Side-chain changes in a minibinder against a cupin domain protein

A surface that mixes greasy side chains, charges and exposed backbone asks a binder to cover nonpolar atoms without stranding the polar ones beside them. This site on a cupin domain protein from Peptoniphilus poses that problem across several strands and a neighbouring loop.

Target sequence: MNPLFKGGDVATLKELITYEADTVAKKEIASNAGMKLILMAFDTGEKLSPHRAPANAILTILEGEGKVDYEGDAHELKAGDMIYFEEGGLHSVEAKGKMKMALMLMA

Starting minibinder, 94 residues: RRVEVTDENGLTLVATGDDDGSVEISVWYEGKKRYPTFMLAPLNADNLRKFLDENEDVIVDEVAKDASAEEKAEITADFRALKERLIAAVRAAE

Predicted complex (target, then binder):
């Protein structure tokens, strides 16, 4: 386990990561043998190009809006929305404005 | 932590390892970043080969989305050659 937190710590996920100009910022905030929890912050219009999920995963929008393509279907998502990926699932992520998301990988 | 290979046709593969055990992957063509993503695994030759092999078709499709079928075939061959060079460079540094 990454010792970023101890028991009883309270955090607001979107406050743990800061936008970086013209890129996608990324920060792993927790992990163990069965999971990783990663935050990403997209500057306006930034994207992750299509690729296959390395594990089952939950993607949750923390603030802003984005488009997620999954296995050929487009989904427009906003803060509070989630989408589930199966291992091997082909997906891409594109921010419409500035956007923050959390990605939980589950072994 | 950054490894980059480029050919004479303007195709460039870049892998940059992050402190959290993941890798920024980008593919550039004609001076433009055509394929930005992350490989959520440590930067080593075995992981890089798995990622690039598993995603070759989608990488080439994205890089070559506006290209003719003939140009796309050339990009595919170039990508495969650069993939081997990138993997070899990473392995040599292990």

All structures and binding outcomes here are predictions, with no experimental measurements behind them. Each step makes one change to the parent, meaning the best binder so far.

The first step puts threonine in place of Ser22, which hydrogen bonds to target Lys26 from the binder's third strand. Predicted binding is improved, and this design becomes the parent. Threonine has a backbone hydrogen bond to that lysine and also rests against it, so its extra methyl group may add useful packing.

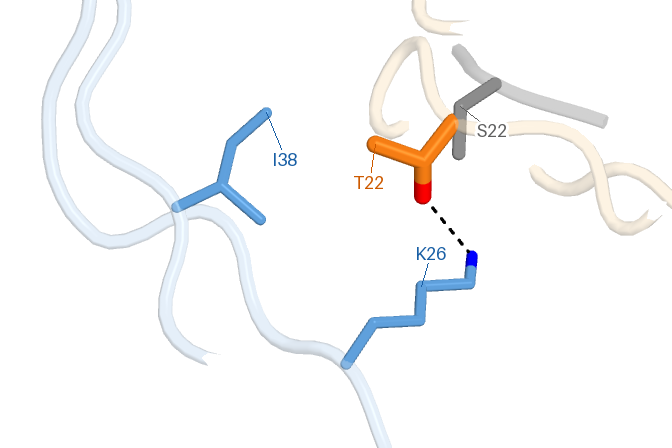
Threonine in place of Ser22 near target Lys26 and Ile38, with the old side chain gray, the new one orange and target residues blue. Only one of the repeated predictions is pictured each time, with dashes for its possible hydrogen bonds; the text goes by what most predictions agree on, which may be fewer bonds.

Next comes valine in place of Tyr35, a fourth-strand residue that lies against target Ser49 and Pro50 and hydrogen bonds to the proline's backbone. Predicted binding is greatly reduced. No reliable bound arrangement emerges, perhaps because valine lacks the tyrosine's reach and hydroxyl.

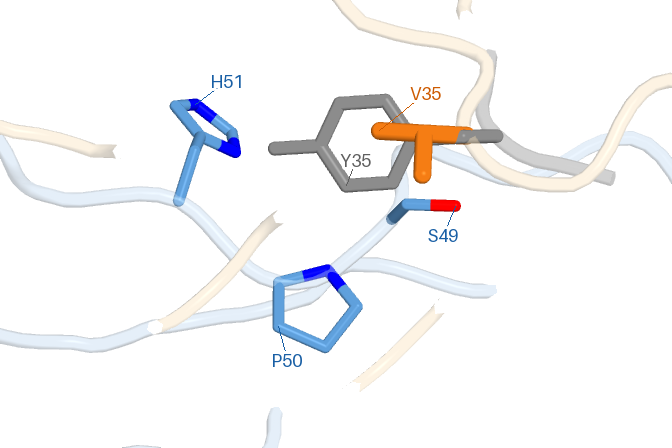
Valine in place of Tyr35, with target Ser49, Pro50 and His51.

Isoleucine in place of Tyr35 tests the same contacts with target Ser49 and Pro50. The modelled interface deteriorates sharply. The binder again cannot be placed with confidence, suggesting that one more carbon is no substitute for the phenol ring.

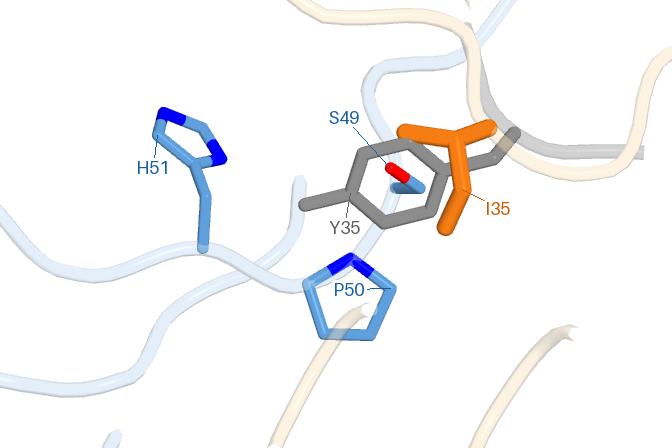
Isoleucine in place of Tyr35, with target Ser49, Pro50 and His51.

Further along the fourth strand, tryptophan goes in place of Phe38, which touches target Val24, Lys26, Met40 and Leu48. Predicted binding falls steeply. Tryptophan keeps only the lysine and leucine contacts, and its double ring is probably too bulky for this patch.

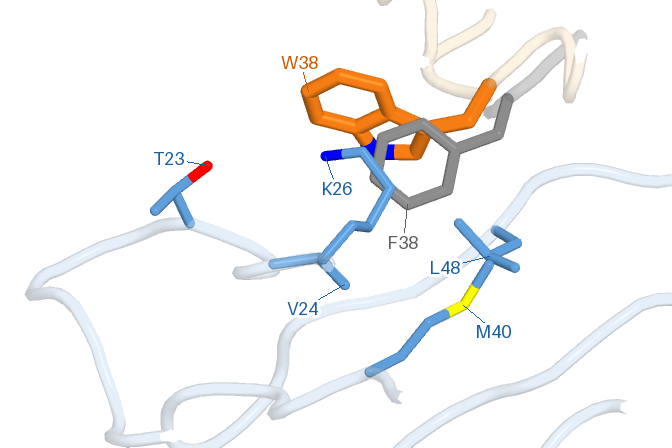
Tryptophan in place of Phe38, with target Val24, Lys26, Met40 and Leu48.

Tyrosine in place of Phe38 adds a hydroxyl to the ring touching those four target residues. Predicted binding is reduced. All four contacts survive, and a hydrogen bond forms to the backbone of target Val24. The contacts do not explain the loss, though partly burying a hydroxyl may cost more than the bond repays.

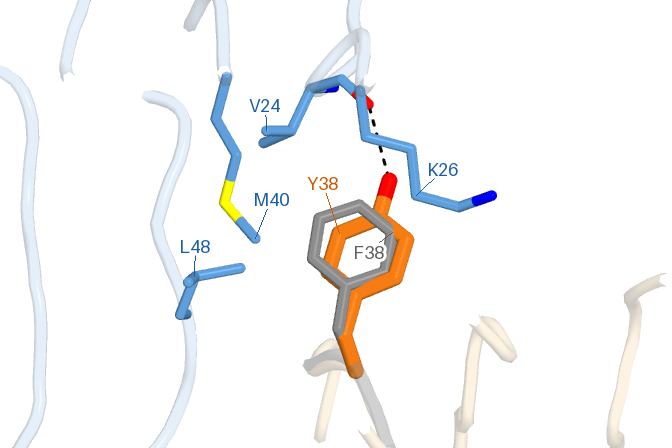
Tyrosine in place of Phe38, with target Val24, Lys26, Met40 and Leu48.

In the first helix, lysine goes in place of Glu62, which in the parent leans on target Pro50. The modelled interface deteriorates badly. Lysine still touches that proline, but binder Tyr35 no longer packs there, and binder Pro36 loses its backbone bond to target Ser49. The charge reversal seems to shift the binder, at a cost that a new salt bridge from binder Asp57 to target Arg52 cannot offset.

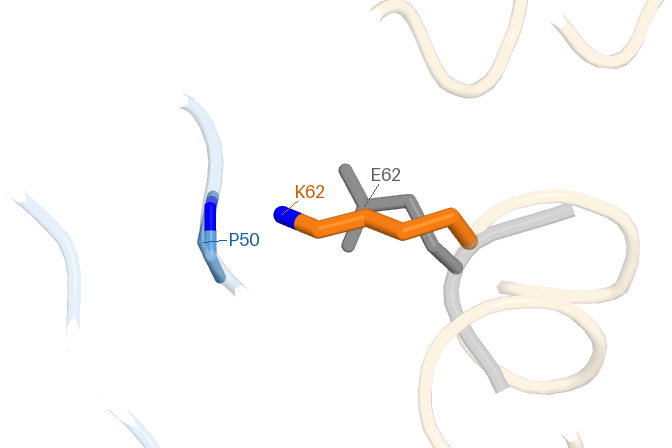
Lysine in place of Glu62 near target Pro50, with the old binder laid onto the new pose.

The next step puts phenylalanine in place of Leu40, a loop residue contacting target Ile38 and Leu105. Predicted binding is essentially unchanged, so the parent keeps leucine. The ring also reaches target Met40 and Leu103, a reminder that more contact need not mean a better design.

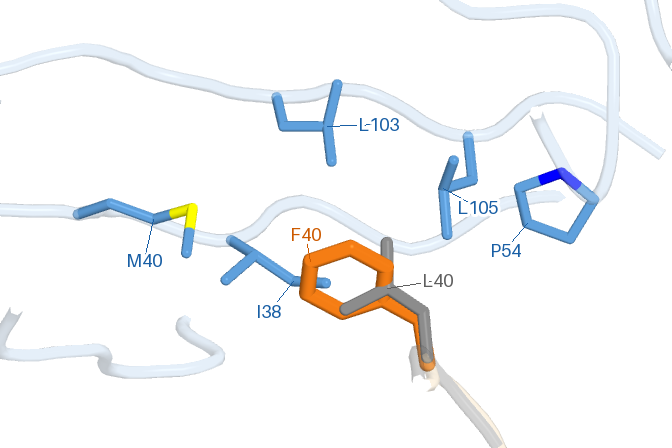
Phenylalanine in place of Leu40, with target Ile38, Met40, Leu103 and Leu105.

Aspartate in place of Glu54 shortens a first-helix side chain that lies against target Arg52. The modelled interface deteriorates. Aspartate only grazes the arginine, and since the charge is the same, reach is the likely difference.

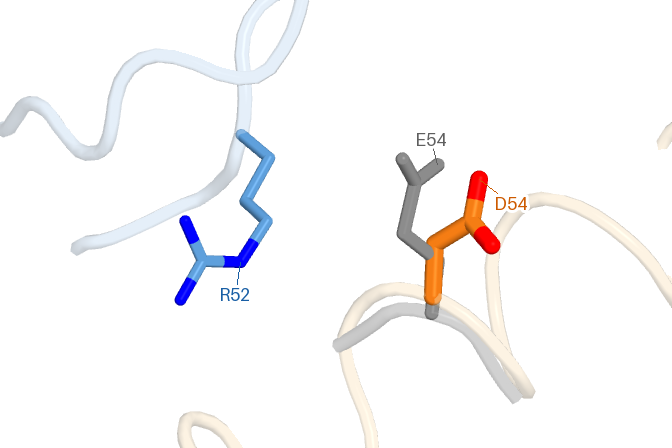
Aspartate in place of Glu54, with target Arg52.

Leucine in place of Phe38 removes the ring that meets target Val24, Lys26, Met40 and Leu48. Predicted binding is improved, and leucine is carried forward. It keeps all but the valine contact, while binder Glu24 now touches target Lys26 and binder Thr37 bonds to the backbone of target Ser49. A smaller hydrophobic group may let the strand settle closer.

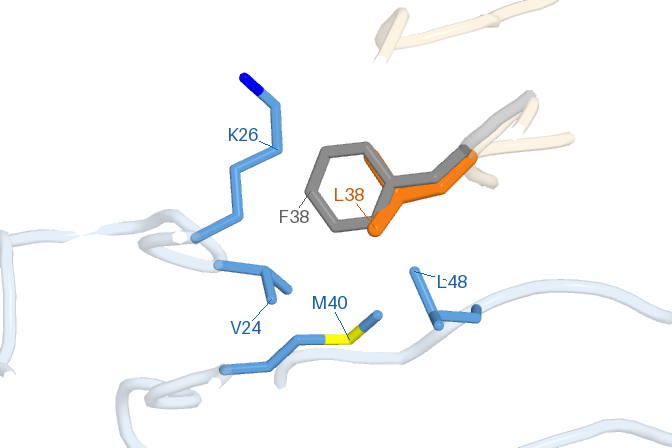
Leucine in place of Phe38, with target Val24, Lys26, Met40 and Leu48.

Glutamine then goes in place of Asn55, a first-helix residue that touches target His51 and hydrogen bonds to the backbone of target Arg52. Predicted binding is much reduced. Glutamine keeps both interactions and also packs against the arginine, but the new contacts of binder Glu24 and Thr37 vanish, and binder Phe51 leaves target His51. The extra length may push the surfaces apart.

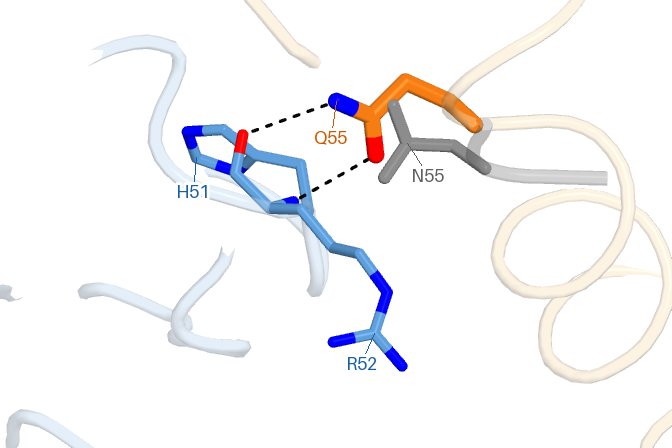
Glutamine in place of Asn55, with target His51 and Arg52.

Serine in place of Leu38 puts a small polar group where leucine meets target Lys26, Met40 and Leu48. Predicted binding is about the same, and leucine stays. Serine touches only the lysine and hydrogen bonds to it, while binder Glu24 loses that partner. The new bond, with a new contact from binder Leu40 to target Met40, may offset the lost packing.

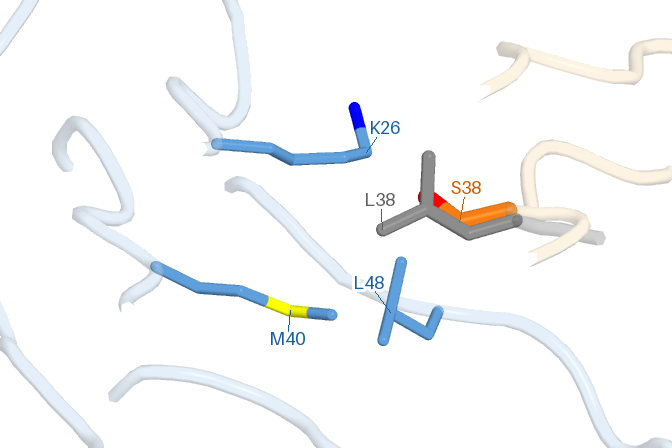
Serine in place of Leu38, with target Lys26, Met40 and Leu48.

On the second strand, glutamate goes in place of Asp18, which has no consistent target contact in this parent. The change reduces predicted binding. Glutamate reaches target Lys26, an added contact that leaves the decline unexplained.

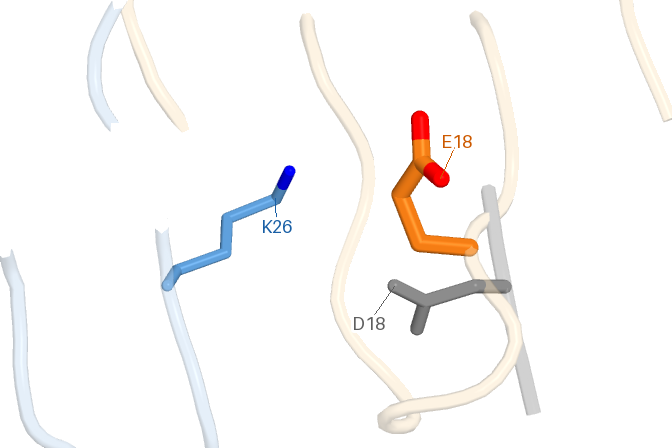
Glutamate in place of Asp18, with target Lys26.

Methionine in place of Tyr35 offers a flexible chain where the ring lies on target Ser49 and Pro50. The modelled interface deteriorates severely. No dependable pose results, so length alone apparently cannot replace the ring and its hydrogen bond.

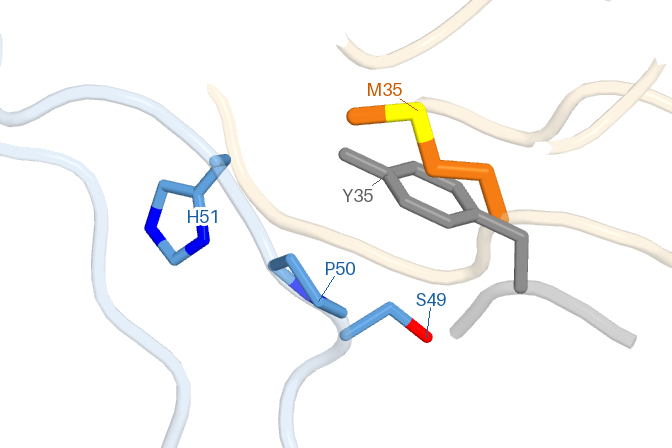
Methionine in place of Tyr35, with target Ser49, Pro50 and His51.

Next is tryptophan in place of Thr22, which rests on target Lys26. Predicted binding drops a long way. The indole spreads over target Lys26, Lys27, Glu28 and Ile38, possibly crowding charged groups or screening them from water.

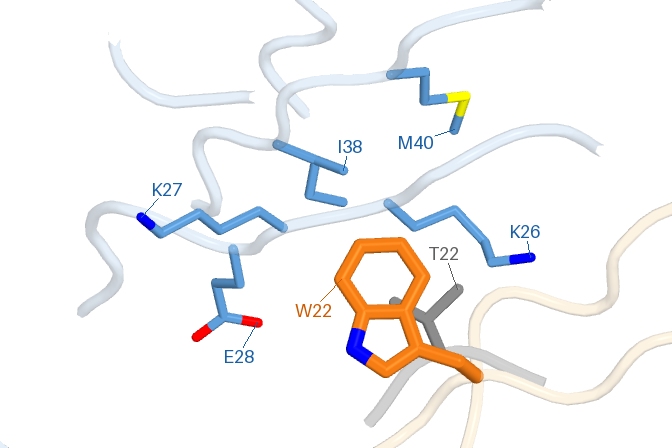
Tryptophan in place of Thr22, with target Lys26, Lys27, Glu28 and Ile38.

Glutamate in place of Thr37 alters a fourth-strand residue that hydrogen bonds to target His51 and the backbone of target Ser49. Predicted binding is strongly reduced. Glutamate bonds to and lies against the histidine, but the serine bond is gone, and binder Phe51 loses its histidine contact. A short hydroxyl side chain probably suits this spot better than a long charged one.

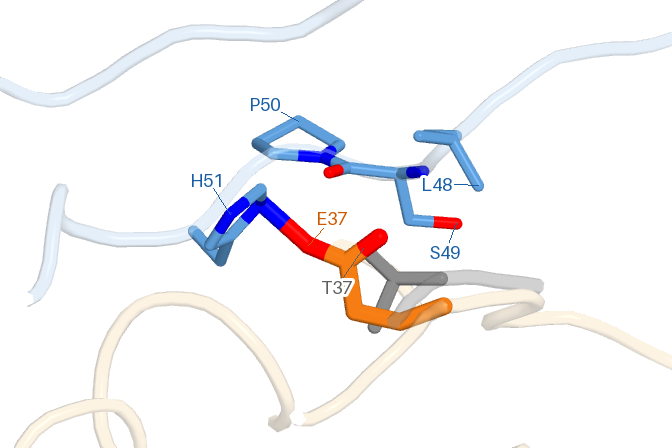
Glutamate in place of Thr37, with target Leu48, Ser49, Pro50 and His51.

Next door, lysine goes in place of Pro36, which touches target Lys47 and bonds through its backbone to target Ser49. The modelled interface improves, giving a new parent. Lysine preserves the backbone bonds and trades the packing contact for a salt bridge with target Glu46, the likely source of the gain. Binder Asp20 and Thr37 also pick up packing contacts, while binder Glu24 and Phe51 lose theirs.

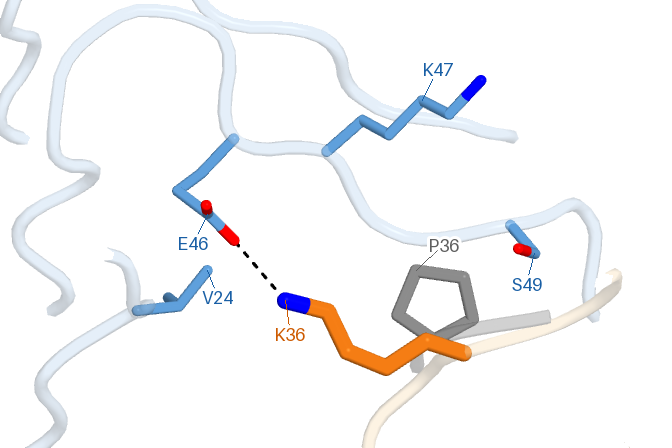
Lysine in place of Pro36, with target Glu46, Lys47 and Ser49.

On this parent, valine is tried in place of Tyr35, whose contacts with target Ser49 and Pro50 are as before. Predicted binding is reduced, though less steeply than with the earlier parent. Valine now has a defined position against the serine but neither touches nor bonds to the proline, which plausibly accounts for the loss.

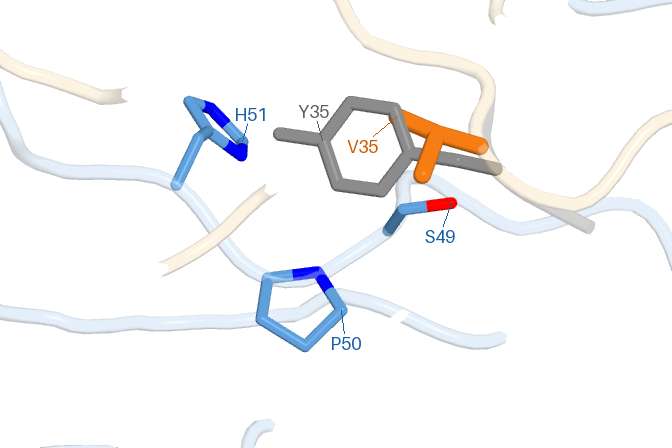
Valine in place of Tyr35, with target Ser49, Pro50 and His51.

Tyrosine in place of Asn55 sets a ring where the amide meets target His51 and the backbone of target Arg52. The modelled interface deteriorates greatly. No trustworthy pose is found, and together with the glutamine result this suggests little room for anything longer than asparagine.

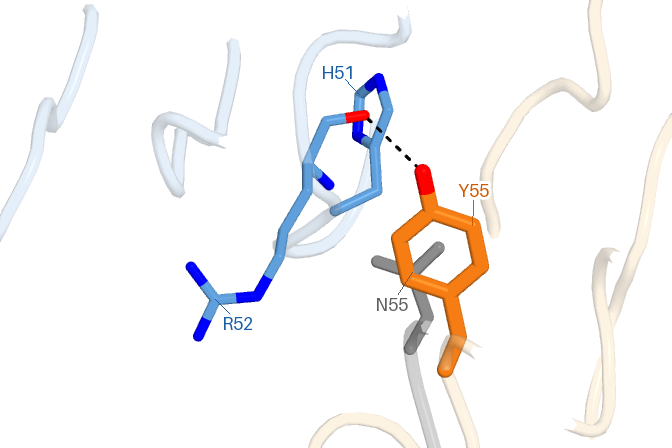
Tyrosine in place of Asn55, with target His51 and Arg52.

The best design carries threonine in place of Ser22, lysine in place of Pro36 and leucine in place of Phe38. Its predicted binding is far better than the starting design's, and its interface is modelled with confidence.

Final sequence: RRVEVTDENGLTLVATGDDDGTVEISVWYEGKKRYKTLMLAPLNADNLRKFLDENEDVIVDEVAKDASAEEKAEITADFRALKERLIAAVRAAE

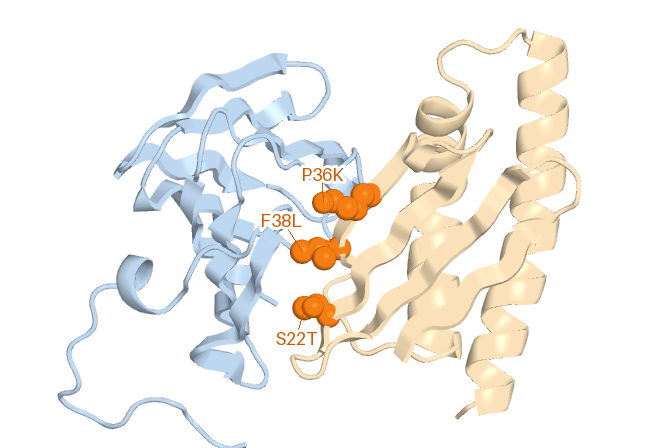
The final complex, with the target pale blue, the binder pale orange and the side chains that differ from the start as orange spheres.

The predictions favor a binder whose fourth strand pairs with the backbone of target Ser49. Along that strand they prefer tyrosine at 35 for target Pro50, lysine at 36 for target Glu46, and threonine at 37 for target Ser49 and His51. Binder position 38 does best with a modest side chain, leucine or even serine, and position 40 accepts leucine or phenylalanine against target Ile38 and Leu105.

Around this strand, the models favor binder Asp18 and Thr22 near target Lys26, and binder Glu54, Asn55 and Glu62 facing the target from Pro50 to Arg52. They argue against aliphatic replacements at binder position 35, large rings at 22 or 38, longer side chains at 18, 37 or 55, a shorter acid at 54 and a positive charge at 62.